Mutating a minibinder against a Planctomycetales anti-sigma factor antagonist

The target is the anti-sigma factor antagonist from a Planctomycetales bacterium.

Target sequence: MTDYQRFDVRKSGEITIVDVKAKELSELDYQEQLRDELTDLVATTSPQRLVLSLKSVEFMGSNAIGILVDVRKAVHEYGGQLILCDLQRNVRMSFKVLNLEGTLFKICDTESEALNAFA

Starting binder sequence: SKMTPKQFIEALKEAIRSIGERYPELAESLKERAKEYEENPEALEEFKEDFGDDADEIVEGYKNL

The predicted pose of the binder on its target:
């Protein structure tokens, strides 16, 4: 099992759950390590059902959102599904203003809802 | 750092041009929203009243990626 520094990995049945550890995704070196580690996880394990929990994240900048778009693309390329959950209010509102919710990303309020939202 | 609705729409268009090659699906989502805001700027004003400057900062960041 690969030990990642920027997130924890959990399983719930066939669902892979990633808990991003950061409070603010604004510092470049941290974000690039997060990109590298998420890329490694999806490339090596190709989870068919992936949840990203952003419970701890209070801010996401331009590059951090780009990381999620890259992860989405990678997951979709092997036919998997990605759901985001536990977005704090300000982060979720930014996604709505920028037309990211319901378009690029499926977003659930809670992890429990996300686990039940896979087809 | 707060933008007016008009300033935000112009920044959004600049961001779309800047990221279109690297993040084409993101650029398309931003483009769709920019069109909606141009047709109804009051919708953008309502959203900006409900959040701080986070969206402004995100859009400004894309202009320089």
């Amino acid at each position: 099992m690969t030990d990642y520094q920027r997130f924890d990995v959990r399983k719930s049945g066939e669902i892979t759950i990633v808990d991003v550890k950061a409070k603010e995704l604004s510092e470049l070196d941290y974000q690039e390590q997060l990109r590298d580690e998420l890329t490694d996880l999806v490339a090596t394990t190709s989870p068919q059902r992936l949840v990203l929990s952003l419970k701890s994240v209070e801010f996401m900048g331009s590059n951090a959102i780009g990381i999620l778009v890259d992860v989405r693309k990678a997951v979709h390329e092997y036919g998997g599904q990605l759901i985001l959950c536990d977005l704090q209010r300000n982060v979720r509102m930014s996604f709505k203003v920028l037309n990211l919710e319901g378009t690029l990303f499926k977003i659930c309020d809670t992890e429990s809802e996300a686990l039940n939202a896979f087809a | 750092s707060k933008m007016t609705p008009k300033q935000f729409i112009e920044a959004l268009k600049e961001a779309i041009r800047s990221i279109g090659e690297r993040y084409p699906e993101l650029a398309e989502s931003l483009k769709e929203r920019a069109k909606e805001y141009e047709e109804n700027p009051e919708a953008l004003e309502e959203f900006k009243e409900d959040f701080g400057d986070d969206a402004d900062e995100i859009v400004e960041g894309y202009k320089n990626l």

All structures and binding changes here are computed predictions, not experimental observations.

When introduced into the starting binder, alanine in place of Ser29, tyrosine in place of Phe51 and valine in place of Ala55 are predicted to improve binding. Ala29, in helix 2, keeps the backbone hydrogen bond to target Asn99, and Tyr51, in helix 3, still lies against target Met93 and Val97. Nearby, Ala55 reached only target Val97, whereas valine also meets Ser94 and Leu98. Fuller coverage of this largely hydrophobic patch may help, though no single mutation can take the credit. Elsewhere, binder Leu65 gains contact with target Asn63, binder Arg22 loses its salt bridge to target Asp70, and binder Asp54 loses its hydrogen bond to target Asn90. This variant becomes the reference, the design on which further mutations are made and judged.

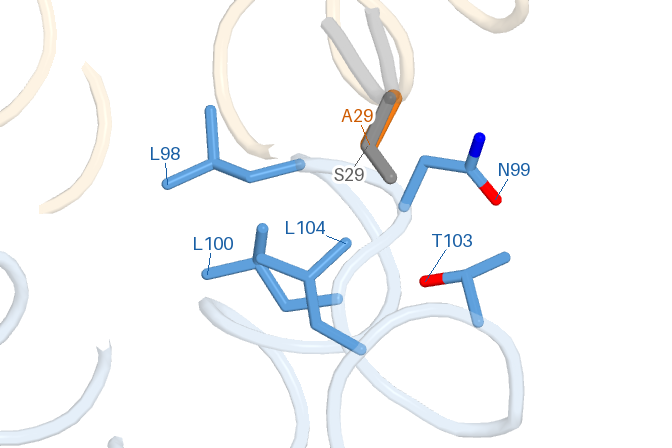
Alanine (orange) in place of binder Ser29 (gray), with target Leu98, Asn99 and Leu100 among the residues in blue. In every panel, a dashed line is a polar contact in that particular model; the text follows the consensus of the predictions, so the two can differ.

For the variant with lysine in place of Arg33 and phenylalanine in place of both Tyr37 and Tyr62, predicted binding is about the same. Arg33 hydrogen-bonds to target Asn99 and the backbone of Lys96 and Val97, and binder Tyr37 also bonds to that Val97 backbone. Their replacements stay in contact but lose those bonds. Meanwhile, binder Phe62 extends beyond target Ser62 to Ile65 and Leu98, so losses and gains may cancel. The reference is unchanged.

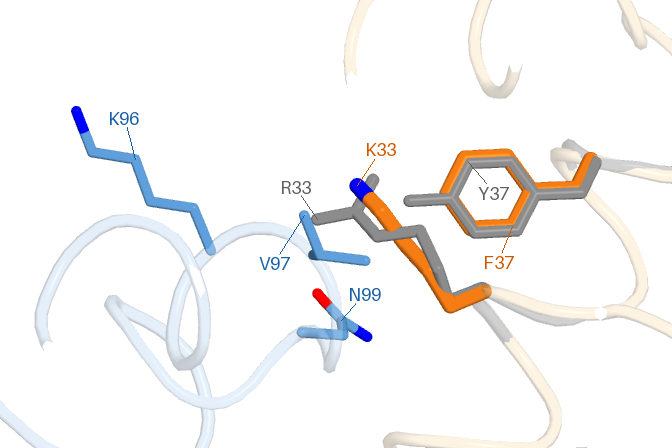
Lysine in place of binder Arg33 and phenylalanine in place of Tyr37, beside target Lys96, Val97 and Asn99.

If the binder is given asparagine in place of Leu26, leucine in place of Tyr51 and methionine in place of Ile58, it is expected to bind far less strongly. In the reference, Leu26 rests on target Leu104, Tyr51 on target Met93 and Val97, and Ile58 among target Gly61, Ser62, Ile65 and Leu98. The variant cannot be placed reliably on the target, so its contacts are unknown, but all three mutations alter hydrophobic packing positions. None is kept.

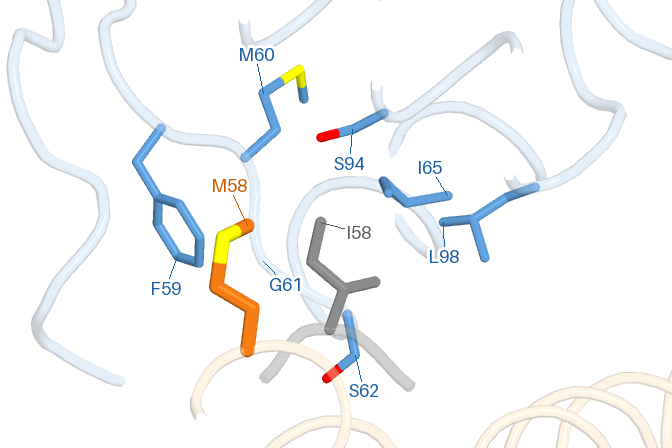
Methionine in place of binder Ile58, overlaid on the reference pose near target Gly61, Ser62, Ile65 and Leu98.

Introduced alone, methionine in place of Ile58 greatly impairs predicted binding. Methionine still reaches target Ser62, Ile65 and Leu98, but trades Gly61 for Ser94. That modest shift hardly explains so large a loss. Possibly the site needs the compact, branched shape of isoleucine, which a long, flexible chain cannot supply despite being hydrophobic. This mutation could be enough to account for the previous result, and Ile58 stays.

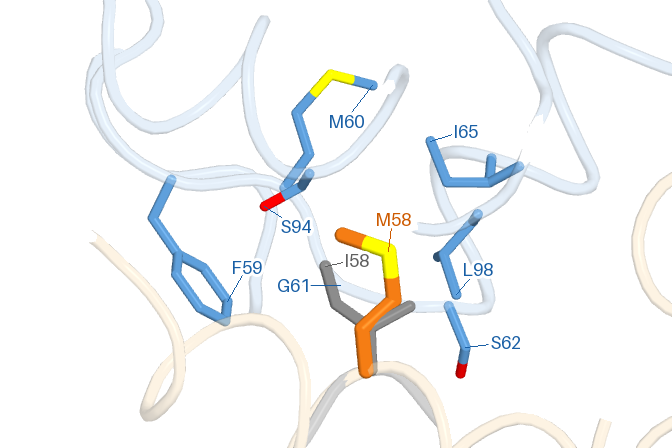
Methionine in place of binder Ile58, with target Gly61, Ser62, Ile65, Ser94 and Leu98.

For the variant with glutamine in place of Ala29, leucine in place of Ile58 and histidine in place of Tyr62, the modelled interface binds far worse. No dependable bound arrangement emerges. Leucine changes the branching at a position that has just proved sensitive, but glutamine also adds bulk beside target Asn99, and histidine changes the ring next to target Ser62. Their effects cannot be separated, and the reference stands.

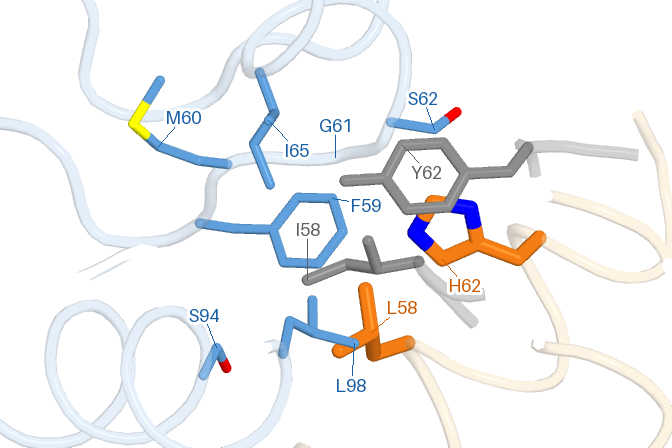
Leucine in place of binder Ile58 and histidine in place of Tyr62, overlaid on the reference pose near target Ser62, Ile65 and Leu98.

If the binder carries methionine in place of both Phe8 and Leu26, plus glutamine in place of Asp50, it is predicted to bind much less strongly. Position 8, in helix 1, loses its contact with target Val97. Position 26 shifts from target Leu104 to Leu100, and position 50 leaves target Met93 and only grazes Arg89. Helix 3 gains some contacts elsewhere, but binder Tyr51, Asp54 and Val55 lose theirs with target Val97, Phe59 and Ser94, respectively. This suggests a broadly disturbed fit, and the variant is dropped.

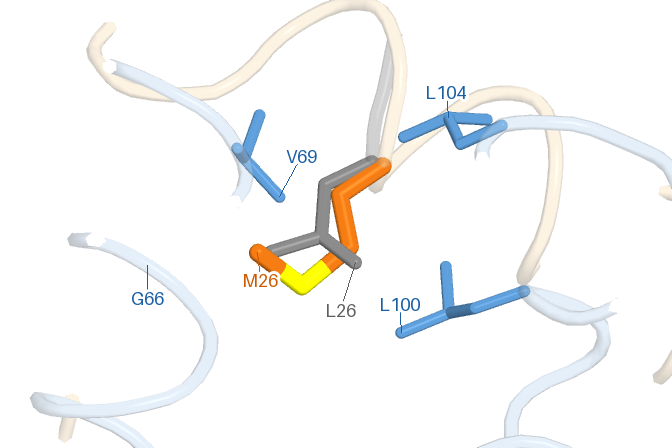
Methionine in place of binder Leu26, with target Gly66, Val69, Leu100 and Leu104.

When introduced together, phenylalanine in place of Tyr37, tyrosine in place of Val55 and glutamine in place of Leu65 severely impair computed binding. With no trustworthy complex to inspect, the clues come from the reference. Val55 fits against target Ser94, Val97 and Leu98, where a tyrosine may be too large. Binder Phe37 also lacks the hydroxyl that bonds to the target backbone, and binder Gln65 replaces a leucine lying on target Ser62 and Asn63. The reference is retained.

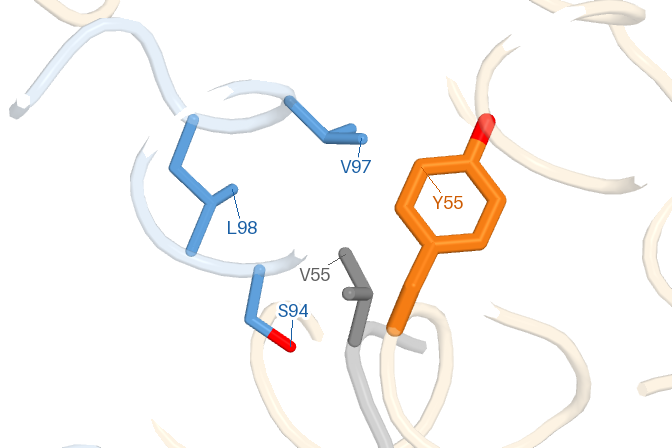
Tyrosine in place of binder Val55, overlaid on the reference pose beside target Ser94, Val97 and Leu98.

For the variant with only phenylalanine in place of Tyr62, the interface is predicted to bind better. The tyrosine contacts target Ser62, while phenylalanine also reaches target Ile65 and Leu98. Without its hydroxyl, the ring can presumably settle against these nonpolar side chains without burying a polar group. The gain comes even though binder Tyr51 loses contact with target Val97, and it suggests that the mutations at positions 33 and 37 together masked this benefit earlier. This variant is the new reference.

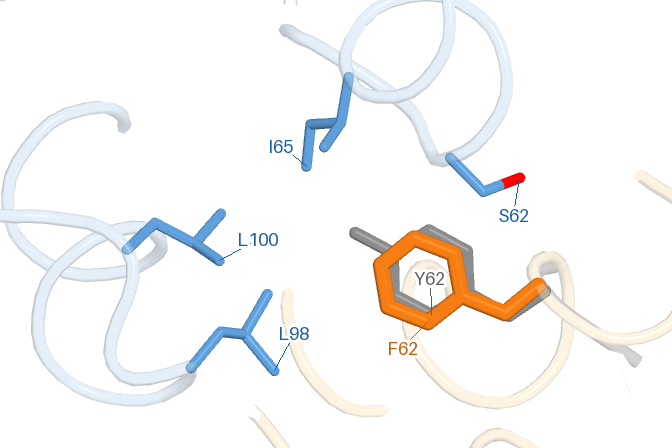
Phenylalanine in place of binder Tyr62, with target Ser62, Ile65, Leu98 and Leu100.

If this binder is given glutamine in place of Asp54, it is expected to bind about as strongly. Glutamine keeps the contact with target Phe59 and adds a hydrogen bond to Asn90, while binder Tyr51 gains a hydrogen bond to target Arg89 and contact with Met93. These additions bring no clear benefit, perhaps because exposed polar groups bond about as well to water. The reference keeps Asp54.

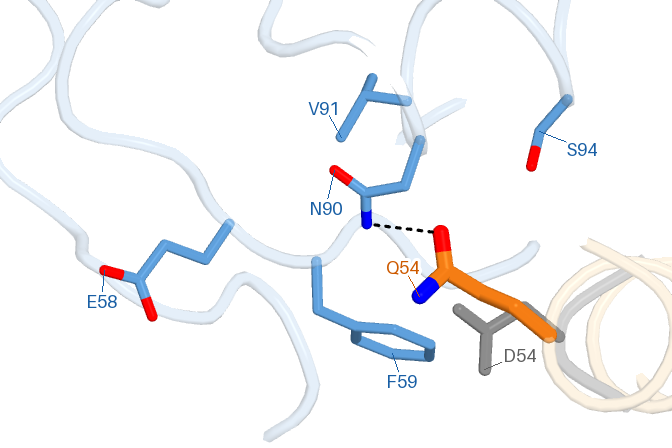
Glutamine in place of binder Asp54, with target Phe59, Asn90 and Ser94.

When introduced into the reference, phenylalanine in place of Glu25 and tyrosine in place of Arg33 are predicted to impair binding greatly. Glu25 only brushes target Arg72 and Leu104, but Arg33 hydrogen-bonds to target Asn99 and the Lys96 backbone. A rigid tyrosine is unlikely to reproduce the bonding of arginine's flexible chain and multiple donors. The variant's placement is uncertain, however, and either mutation could be responsible. Both are discarded.

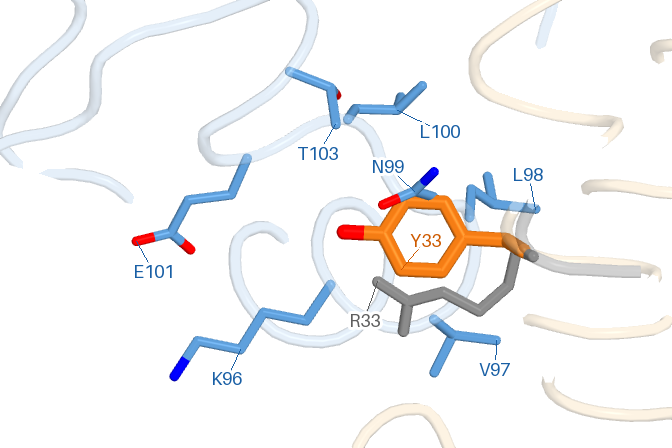
Tyrosine in place of binder Arg33, overlaid on the reference pose near target Lys96, Val97 and Asn99.

For the variant with arginine in place of Tyr23, histidine in place of Tyr37 and glutamine in place of Leu44, modelled binding is far worse, with no well-defined complex. Tyr23, in the loop after helix 1, lies across target Gly66, Val69 and Asp70 and hydrogen-bonds to that aspartate. Arginine could in principle pair with the acid, but may cover this surface poorly. Histidine may be too short to keep Tyr37's bond to the target Val97 backbone, and Leu44, which scarcely meets the target, may matter more to the binder's own fold. The reference stays.

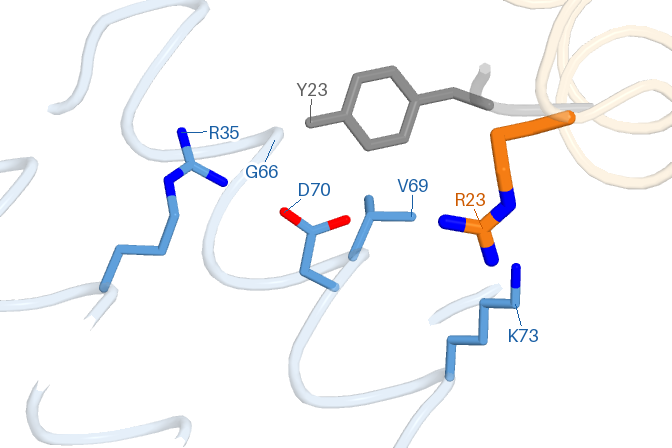
Arginine in place of binder Tyr23, overlaid on the reference pose near target Arg35, Gly66, Val69 and Asp70.

If the binder takes histidine in place of Tyr23, alanine in place of Glu25 and lysine in place of Ala29, it is predicted to bind far less strongly. The tyrosine that bonds to target Asp70 is again removed, along with an acid near target Arg72, and a long, charged chain replaces the alanine beside target Asn99. Any of these could contribute, and the modelled complex is too uncertain to say which. None is carried forward.

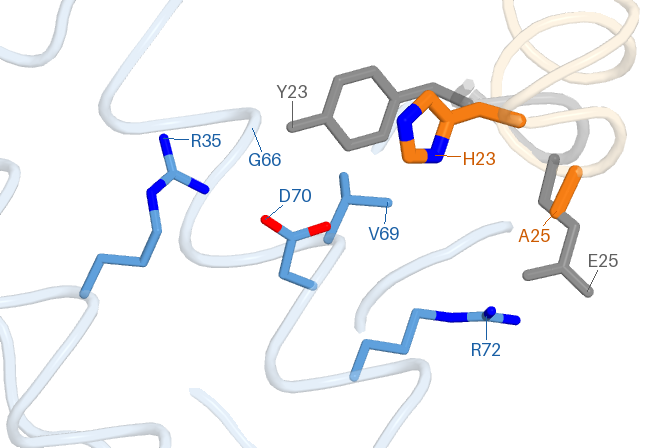
Histidine in place of binder Tyr23 and alanine in place of Glu25, overlaid on the reference pose near target Val69, Asp70 and Arg72.

Introduced as a pair, valine in place of Tyr23 and glutamate in place of Asp50 sharply impair predicted binding, and the new contacts cannot be assigned reliably. Asp50 only skims target Arg89 and Met93, and glutamate preserves its charge. Valine, by contrast, has neither the ring that spans target Gly66 and Val69 nor a hydroxyl for Asp70. Losing Tyr23 is the likelier cause, although it is not isolated here. The reference is unchanged.

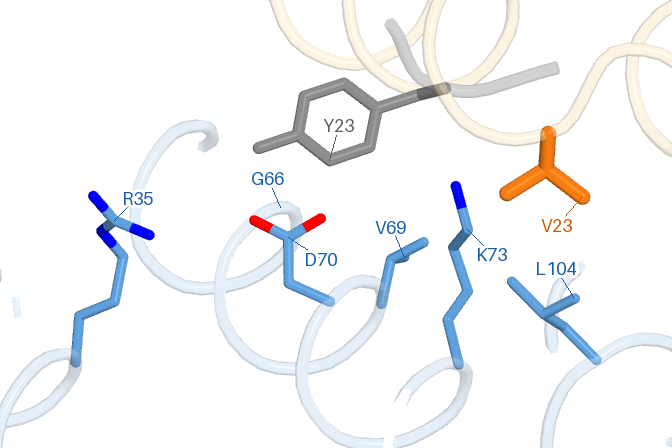
Valine in place of binder Tyr23, with target Gly66, Val69 and Asp70.

For the variant with glutamine in place of Asp54 and glutamate in place of Asp56, the computed interface binds better. Where Asp54 leaned on target Phe59, Gln54 now hydrogen-bonds to target Ser94 and to both the side chain and backbone of Asn90. Binder Tyr51 again picks up target Arg89 and Met93. Position 56 has no stable target contact before or after, yet Gln54 alone made little difference. Glutamate favors helices more than aspartate does, so it may steady helix 3 and help position the glutamine, though the contacts cannot establish this. Both mutations enter the reference.

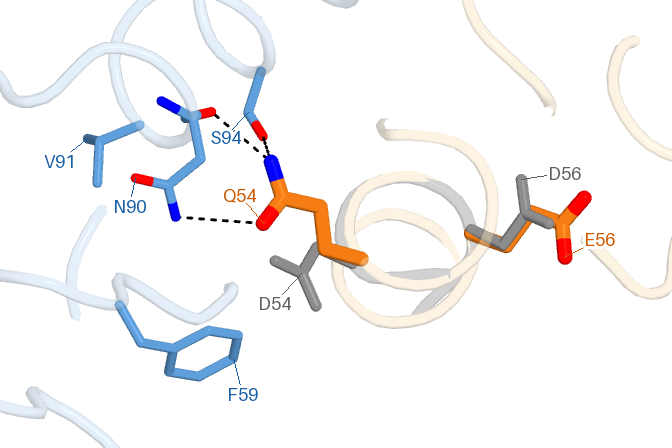
Glutamine in place of binder Asp54 and glutamate in place of Asp56, with target Phe59, Asn90 and Ser94.

If this binder receives serine in place of Leu26, lysine in place of Arg33 and leucine in place of Phe62, it is expected to bind far less strongly. No credible binding geometry is found. Serine is probably too small and polar to cover target Leu104, lysine lost the hydrogen bonds of Arg33 in an earlier variant, and leucine offers less surface than phenylalanine to target Ile65 and Leu98. Their separate costs are unknown, and none is kept.

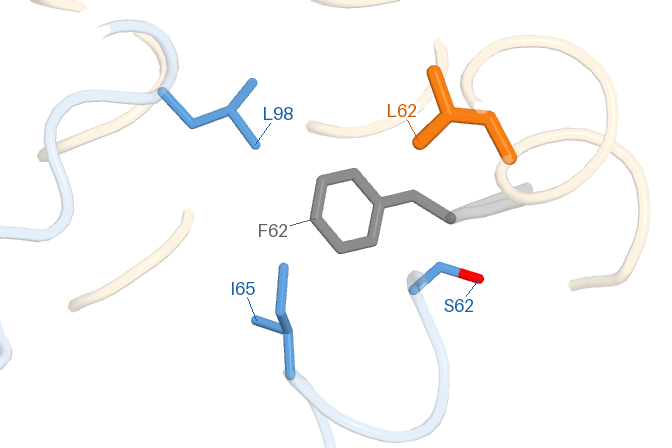
Leucine in place of binder Phe62, overlaid on the reference pose beside target Ser62, Ile65 and Leu98.

When introduced into the reference, tyrosine in place of Phe47 has essentially no effect on predicted binding. Phe47, in helix 3, sits against target Met93 and Val97, and tyrosine keeps only the Val97 contact. Either ring appears acceptable here, so the reference keeps Phe47.

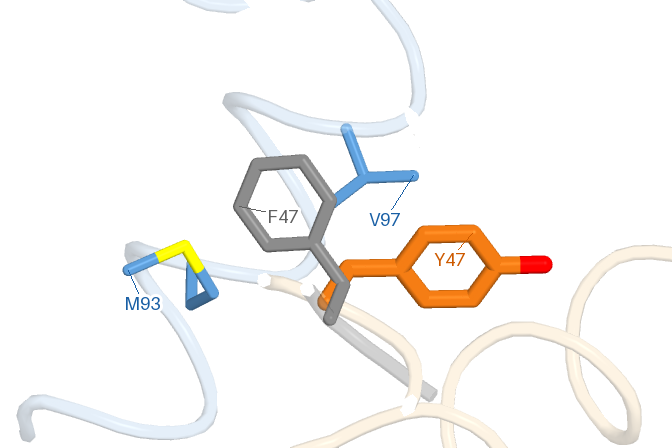
Tyrosine in place of binder Phe47, with target Met93 and Val97.

The best design overall carries Ala29, Tyr51, Gln54, Val55, Glu56 and Phe62. It is predicted to bind far better than the starting binder, and its interface is modelled with confidence.

Final binder sequence: SKMTPKQFIEALKEAIRSIGERYPELAEALKERAKEYEENPEALEEFKEDYGDQVEEIVEGFKNL

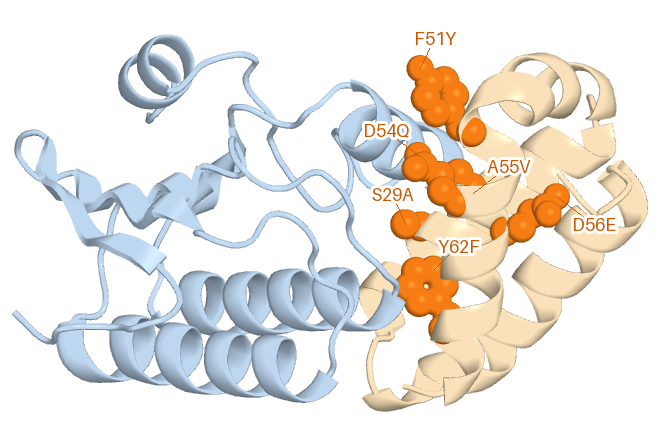
The final complex, with the target in pale blue, the binder in pale orange and the side chains that differ from the start as orange spheres.

The predictions favor a binder that covers target Ile65, Met93, Val97 and Leu98 with closely fitting, largely hydrophobic side chains from helix 3. That means isoleucine at binder position 58 and phenylalanine at 62, both supported by single mutations, and either phenylalanine or tyrosine at 47. Valine at 55 and tyrosine at 51 are favored as part of a group with alanine at 29.

Around that center, the favored binder keeps Tyr23 against target Gly66, Val69 and Asp70, Leu26 on target Leu104, and Arg33 and Tyr37 hydrogen-bonded to the target stretch from Lys96 to Asn99. The evidence for these four comes only from combined mutations. Binder Gln54 bonds to target Asn90 and Ser94 and improves predicted binding when paired with Glu56.

The clearest thing to avoid is methionine at binder position 58. More tentatively, the predictions argue against a bulky ring at 55, a polar residue at 26, a long side chain at 29, and replacing Tyr23 or the hydrogen-bond donors at 33 and 37.